The starting design is an 83-residue, four-helix minibinder set against a carboxypeptidase regulatory-like domain-containing protein from Planctomycetaceae.

Target sequence: MKKLNVLVLLMVLSLAGCGDGRPAVVPISGTVTLNGDPVEGVTVMFVVEEVADGYARPSAGKTDAQGKFTISTYGNEDGMPVGKYKVGFIKKELLSKAPENEYSENPEASLKSIKYKWHTPRNVADPNESGITAEVTKNGLEPATFALEGGGDIETDGVMANEP

Starting design: GEEREELRIELIAFLHKVLKRNGEKVSVKEIKKRVDEILEEFPDEDFLLIFVKFAVRQLEKKGKPVTIESIIRALREIVEEQQ

Predicted complex (target, then binder):
Amino acid sequence: MKKLNVLVLLMVLSLAGCGDGRPAVVPISGTVTLNGDPVEGVTVMFVVEEVADGYARPSAGKTDAQGKFTISTYGNEDGMPVGKYKVGFIKKELLSKAPENEYSENPEASLKSIKYKWHTPRNVADPNESGITAEVTKNGLEPATFALEGGGDIETDGVMANEP
Amino acid sequence: GEEREELRIELIAFLHKVLKRNGEKVSVKEIKKRVDEILEEFPDEDFLLIFVKFAVRQLEKKGKPVTIESIIRALREIVEEQQ
């Protein structure tokens, strides 16, 4: 009884004792697949489900060639606080943009000429709309593997460009 | 470099869409100026676009006005108070 309570108390006190007001972080990695394959260059975003006051900082990472991401919150690859999170995924590729001088002369029309390819599905992009959640404990991330289906949409500022 | 220029383009496009959707009459020229200032203020922030999007979301969730000034203020609170 005493040994268990002392161990739990010491760990809690260490986490709560951060000198600059930051929550303690747990190192976190995971993987993303797209249509069954590893996918490079996906930005993965974690947002806490509940925020008491102020603006809580998102946690994020980007997948490597093996589809692996490692999370940064307050520093490079430092991990993220224990908690429950909503998760979002984006890989968007810039296909075209207007030249700089054209942008200056007709700025509204130049913005509308920007084209993107959405490699990831649009419906998983916003953590608050994806329906995907995860939990971080001192033992890591659960789930740590995320399987995405779809993608391939072409965005031209408000106009979908392709149908077979 | 090219990655920084792509970030700049995405920030301008995002802010233009959000401000227009919220009925704000801010010129693209002014948006470009404020984006350049943000990029210069936070040159080493790898996830700046994510923080800007999160700032907008928090303003909307709290029912606060979504203006260029309120977005920048919220962004600074996110980046500076949680560093």
């Amino acid at each position: 009884m005493k040994k268990l309570n002392v161990l739990v108390l010491l760990m809690v006190l260490s986490l709560a004792g951060c000198g600059d007001g930051r929550p303690a972080v747990v190192p976190i990695s995971g993987t993303v697949t797209l249509n069954g394959d590893p996918v490079e260059g996906v930005t993965v975003m974690f947002v806490v489900e509940e925020v008491a006051d102020g603006y809580a900082r998102p946690s994020a990472g980007k997948t490597d060639a093996q589809g692996k991401f490692t999370i940064s919150t307050y520093g490079n690859e430092d991990g993220m606080p224990v908690g429950k999170y909503k998760v979002g995924f984006i890989k968007k590729e810039l296909l075209s943009k207007a030249p700089e001088n054209e942008y200056s002369e007709n700025p509204e029309a130049s913005l509308k000429s920007i084209k993107y390819k959405w490699h990831t599905p649009r419906n998983v992009a916003d953590p608050n709309e994806s329906g995907i959640t995860a939990e971080v404990t001192k033992n890591g991330l659960e789930p740590a593997t995320f399987a995405l289906e779809g993608g391939g949409d072409i965005e031209t500022d408000g106009v979908m460009a392709n149908e077979p | 470099g090219e990655e920084r220029e792509e970030l700049r383009i995405e920030l301008i496009a995002f802010l233009h869409k959000v401000l227009k959707r919220n009925g704000e009459k801010v010129s693209v020229k002014e948006i470009k100026k404020r984006v350049d200032e943000i990029l210069e203020e936070f040159p080493d922030e790898d996830f700046l676009l994510i923080f800007v999007k999160f700032a907008v979301r928090q303003l909307e969730k709290k029912g606060k006005p979504v203006t260029i000034e309120s977005i920048i203020r919220a962004l600074r609170e996110i980046v500076e108070e949680q560093q």

Binder helices 1 and 2 meet the target around P107, L111 and I114. Helix 3 lies across target M45, V47 and P58, the loop before it reaches target R57, A60 and G61, and helix 4 rests on target Y55. All structures and outcomes here reflect a prediction model's view of the interface, not laboratory measurements. Each variant is built on the baseline, the best design so far, and compared with it.

The first variant is I9->T + D46->K. Binder I9, in helix 1, rests on target I114, while loop residue D46 has no steady partner. Introduce the pair and what you get is a decline in predicted binding. T9 still meets I114, and K46 hydrogen-bonds to target N76, but binder K32 and I50 lose target Y103 and P58, respectively. Threonine may cover the hydrophobic patch less well, though either replacement could be responsible.

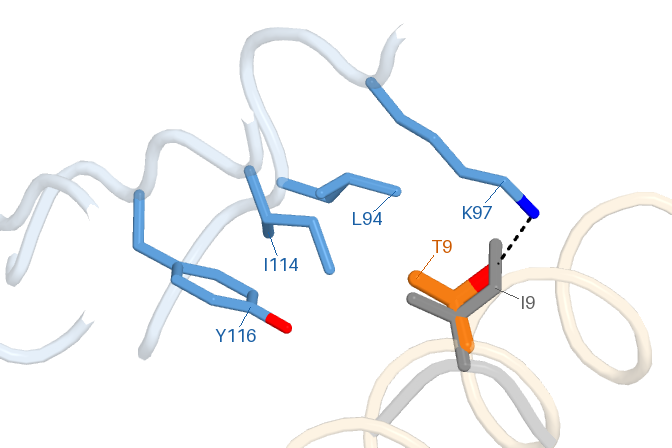
I9->T beside target L94, K97, I114 and Y116, with the old side chain gray, the new one orange and target residues blue. Here and below, any dashes link polar atoms that lie close in one sampled model; the text follows the consensus of the predictions, so the two can differ.

In I9->Q + L59->I, the replaced residues are the isoleucine on target I114 and a helix 3 leucine that grazes target Y55. The predicted outcome for engagement of the target is a large loss. I59 settles against Y55, but Q9 only brushes target A98, and the salt bridge from binder E10 to target K92 disappears. A polar amide probably makes a poor substitute for isoleucine on this nonpolar surface.

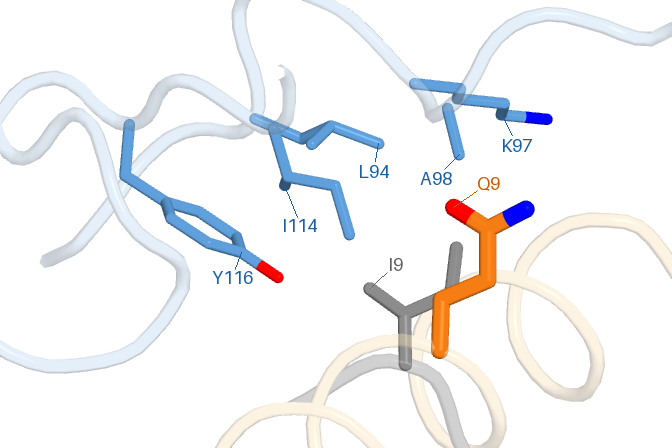
I9->Q with target L94, K97, A98, I114 and Y116.

K29->R + P43->E alters a helix 2 residue and a loop residue, neither in steady contact with the target. The change seems to hurt modelled binding. Neither new side chain finds a partner. Binder D44 gains a salt bridge to target R57, while contacts with target Y103 and G61 drop away. The cause may be indirect, such as a looser loop without its proline.

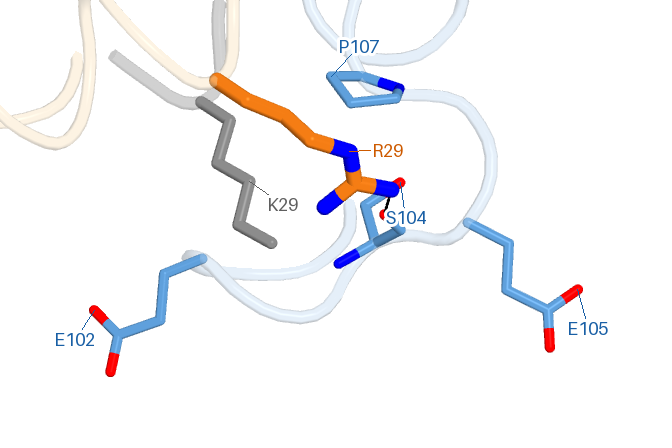
K29->R with target E102, S104, E105 and P107.

E10->D + R57->Y shortens the helix 1 glutamate that pairs with target K92 and leans on target Y116, and replaces the helix 3 arginine lying against target N128. This variant is predicted to bind less tightly than the baseline. D10 hydrogen-bonds to Y116 without the salt bridge, and binder Y57 keeps the N128 contact. Binder V79 loses its backbone hydrogen bond to target R57. The contacts do not show which replacement is costly.

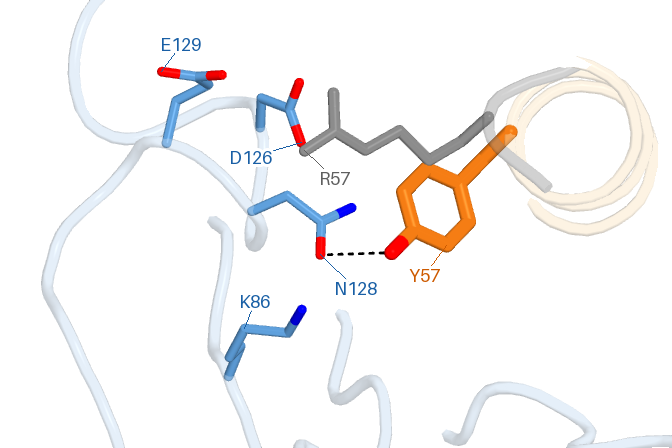
Binder R57->Y with target K86, D126, N128 and E129.

E6->W + I50->V involves a helix 1 contact with target L94 and a helix 3 contact with target T43, M45 and P58. Introduce both and computed binding falls steeply. The binder shifts, with W6 against target L94 and K97 and V50 touching only M45. The bulky indole may displace the binder, or valine may fill too little space in this pose.

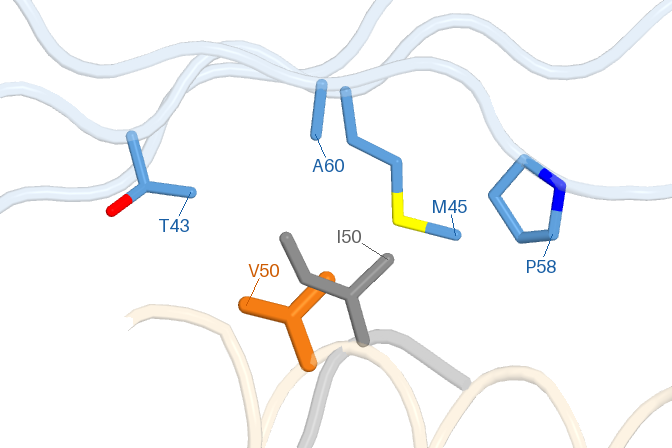
I50->V with target T43, M45, P58 and A60.

Q58->L + E77->W changes two residues, in helices 3 and 4, that both lie against target Y55. The predicted outcome for engagement is essentially no change. L58 and W77 both stay on that ring, so extra hydrophobic surface there appears to offer little. The starting design remains the baseline.

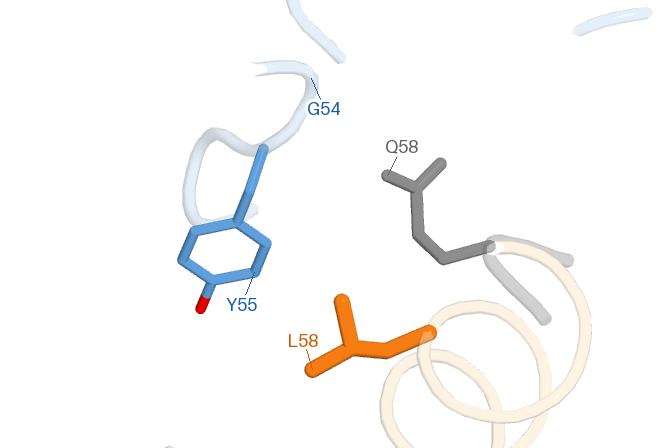
Q58->L with target G54 and Y55.

H16->Y + F47->N replaces a helix 1 histidine that hydrogen-bonds to target E108 and touches L111, along with the loop phenylalanine covering target A60 and G61. In the prediction, the change seems to hurt. Y16 keeps both neighbours without the hydrogen bond, and N47 hardly reaches A60. A small polar side chain probably cannot cover the flat patch that alanine and glycine offer to a ring.

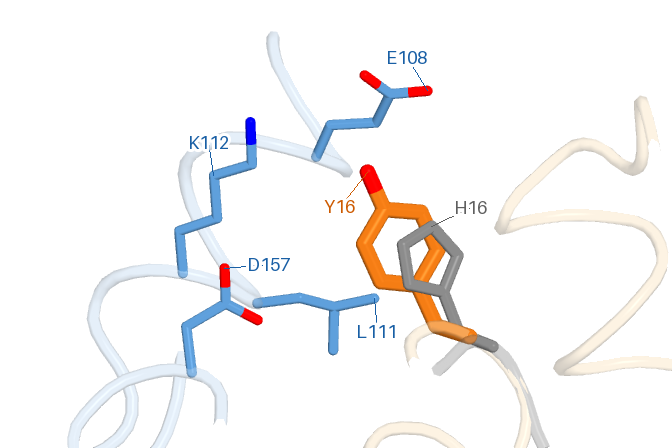
H16->Y with target E108, L111, K112 and D157.

E10->I + F47->A takes away the acid that meets target K92 and Y116, and the ring over target A60 and G61. This variant is expected to bind far less tightly than the baseline. It cannot be placed reliably on the target, so there are no new contacts to read. Losing a polar contact and a broad packing surface together plausibly leaves too little to hold it.

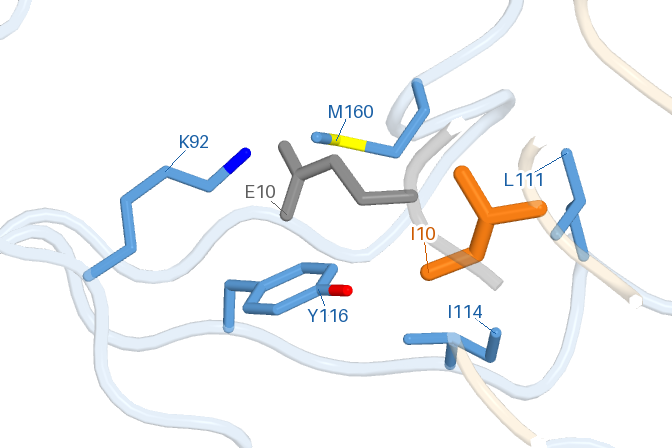
E10->I with target K92, L111, I114, Y116 and M160.

In K32->M + F51->D, the original helix 2 lysine pairs with target E100 and touches Y103, and the helix 3 phenylalanine lies on target R57 and P58. Introduce these and what you get is an improvement in predicted binding. The binder repositions: D51 forms a salt bridge with target R57, M32 meets target N101, and binder K29 reaches target P107. A carboxylate may suit the arginine better than a ring does, although neither replacement is tested alone. Both are carried into the new baseline.

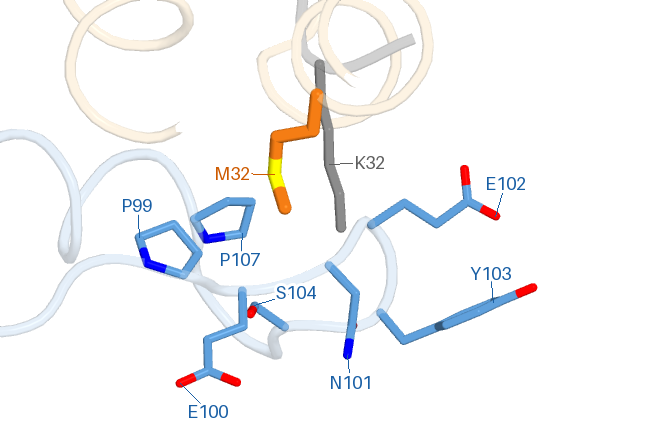
K32->M with target P99, E100, N101, E102, Y103, S104 and P107.

E10->K + K33->M reverses the charge facing target K92 and replaces a helix 2 lysine that has no steady contact. The modelled outcome for engagement is a loss. K10 hydrogen-bonds to the backbone of K92 and rests on target Y116, and M33 meets target E102. These gains may not offset putting a positive charge beside a lysine.

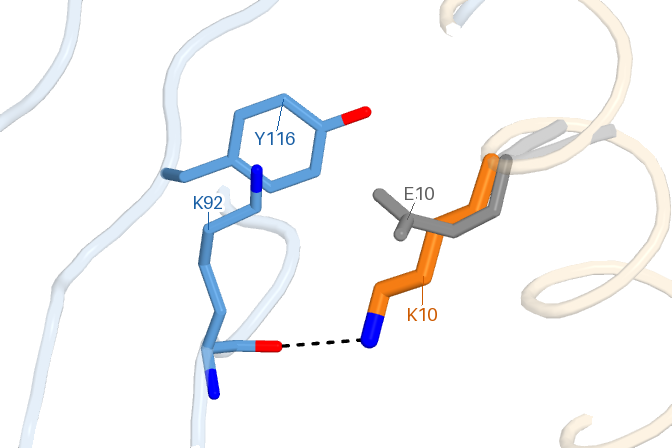
E10->K with target K92 and Y116.

F47->L + Q83->Y replaces the loop ring, now on target T43, A60 and G61, and the terminal residue, whose backbone hydrogen-bonds to target R22. The change seems to weaken predicted binding. The binder moves, L47 only skims target R57, A60 and T73, and Y83 scarcely meets R22. Binder E45 also loses its salt bridge to target R57. Hydrophobicity alone may be insufficient at position 47 without a flat ring.

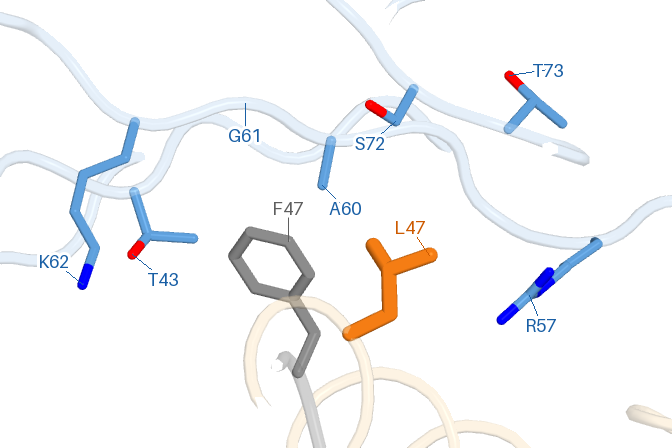
F47->L with target T43, R57, A60, G61, K62, S72 and T73.

E10->K + V28->D repeats the charge reversal opposite target K92 and replaces the helix 2 valine nestled against target P107, E108 and L111. This variant is predicted to bind far less tightly than the baseline. No dependable bound arrangement emerges. Aspartate would bring a charge onto nonpolar residues and next to E108, likely compounding any penalty from K10.

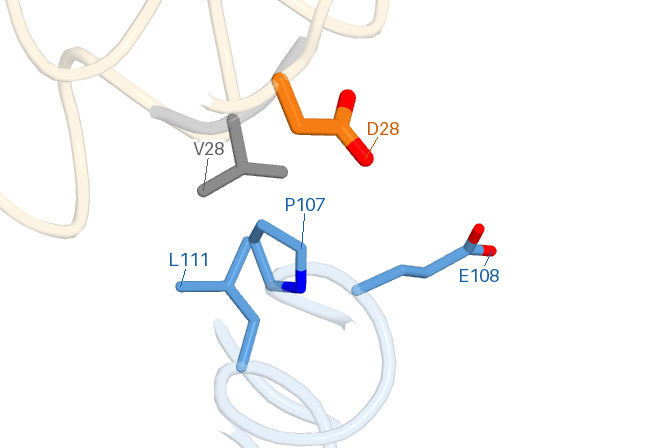
V28->D with target P107, E108 and L111.

E10->D + I50->V trims a carbon from both the salt-bridge partner of target K92 and the isoleucine on target M45 and P58. Introduce the two and computed binding improves. D10 lies against target Y116 and hydrogen-bonds to it, while V50 keeps both contacts and adds target A60. Binder I9 gains target L94 and binder F47 gains target K62, though binder I12 leaves target L111. Each replacement appeared earlier in a losing pair, so their value probably depends on the accompanying replacement or on the pose adopted with M32 and D51. Both join the baseline.

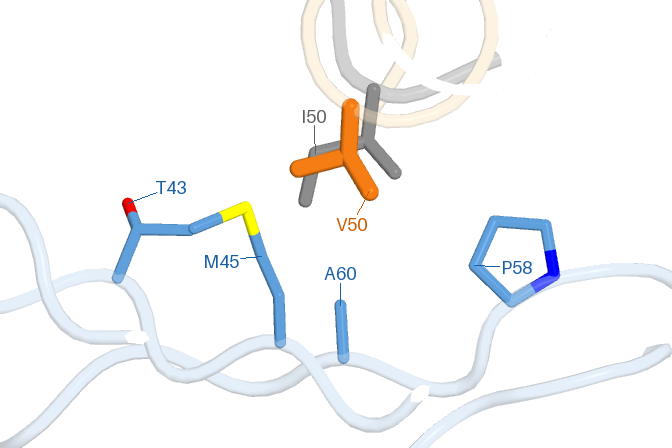
I50->V beside target T43, M45, P58 and A60.

H16->Y + F54->Y changes the histidine on target L111 and the helix 3 ring on target V47, A56 and P58. The expected outcome for engagement is about the same as before. Y16 hydrogen-bonds to target E108, and Y54 keeps its packing while adding target Y55 and a hydrogen bond to the A56 backbone. The new bonds may only repay the cost of taking polar groups out of water. Neither replacement is kept.

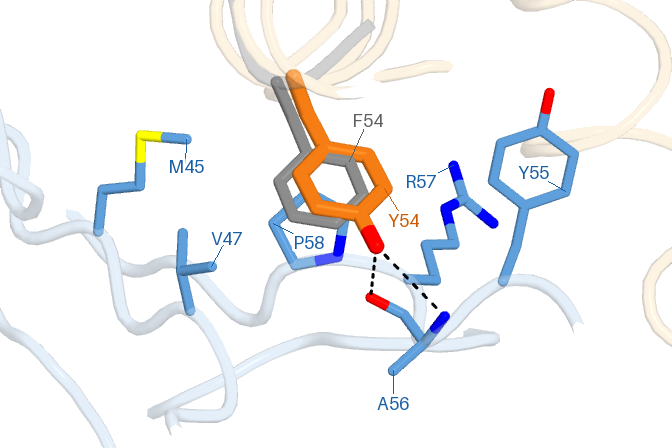
F54->Y with target M45, V47, Y55, A56, R57 and P58.

K20->L + E45->Y replaces a helix 1 lysine that just brushes target M160 and the loop glutamate paired with target R57. The change seems to hurt predicted binding badly. The variant has no trustworthy placement on the target. Since K20 makes so little contact, removal of the E45 salt bridge is the likelier cause.

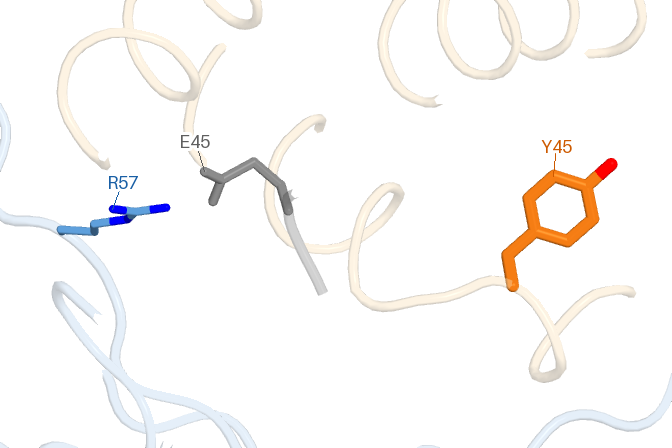
E45->Y with target R57, the variant laid onto the baseline's pose.

I9->F + V28->Y puts rings in place of the isoleucine on target L94, A98 and I114 and the valine on target P107, E108 and L111. The modelled complex is less tight than the baseline's. F9 retains only A98, Y28 loses E108, and binder K29 comes off P107. Both sites appear to fit compact branched side chains better than aromatic ones.

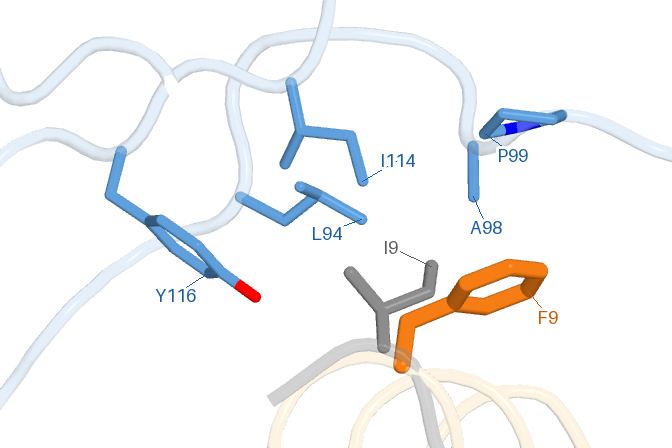
I9->F with target L94, A98, P99, I114 and Y116.

V28->N + F54->W makes the residue on target P107, E108 and L111 polar and enlarges the ring on target V47, A56 and P58. Introduce them and what you get is a decline in predicted binding. N28 keeps its neighbours and hydrogen-bonds to E108. W54 adds target M45 and swaps packing on A56 for a hydrogen bond to its backbone, while binder K29 again leaves P107. The contacts explain little, though burying an amide or fitting a larger ring may carry a cost.

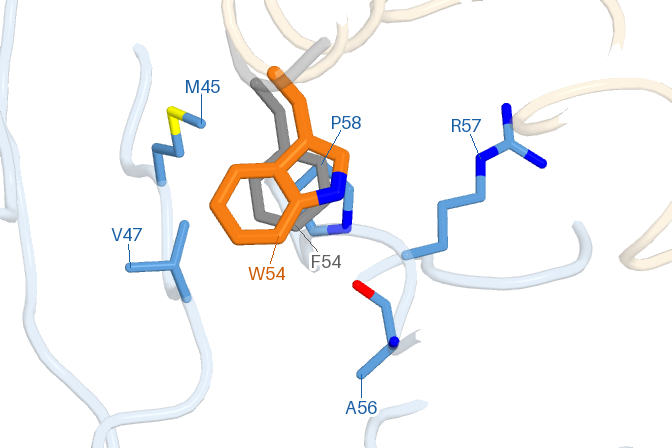
F54->W with target M45, V47, A56, R57 and P58.

The best design overall carries E10->D + K32->M + I50->V + F51->D. It is predicted to bind far better than the start, with a confidently modelled interface.

Final design: GEEREELRIDLIAFLHKVLKRNGEKVSVKEIMKRVDEILEEFPDEDFLLVDVKFAVRQLEKKGKPVTIESIIRALREIVEEQQ

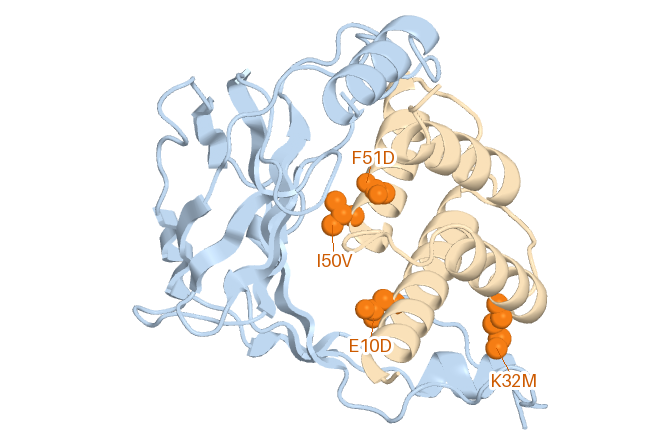
The whole final complex, with the target pale blue, the binder pale orange and side chains that differ from the start as orange spheres.

For this target, the predictions favor acidic residues at binder positions 45 and 51, both paired with target R57. Nearby they favor phenylalanine at 47 over target A60, G61 and K62, a small branched residue at 50 against target M45 and P58, and phenylalanine or possibly tyrosine at 54 on target V47, A56 and P58. Across the rest of the interface they favor compact hydrophobic side chains: isoleucine at 9 for target L94, A98 and I114, and valine at 28 for target P107 and L111. Aspartate at 10 suits target Y116 in the final pose, while M32 has no steady contact there and its role is unclear.

The predictions disfavor polar or aromatic residues at 9 and 28, lysine at 10, and removal of the ring at 47 or the acid at 45. Added bulk and extra hydrogen bonds bring no reliable gain. Because the replacements come in pairs, each single-position preference is an inference, and one that can change with the rest of the design.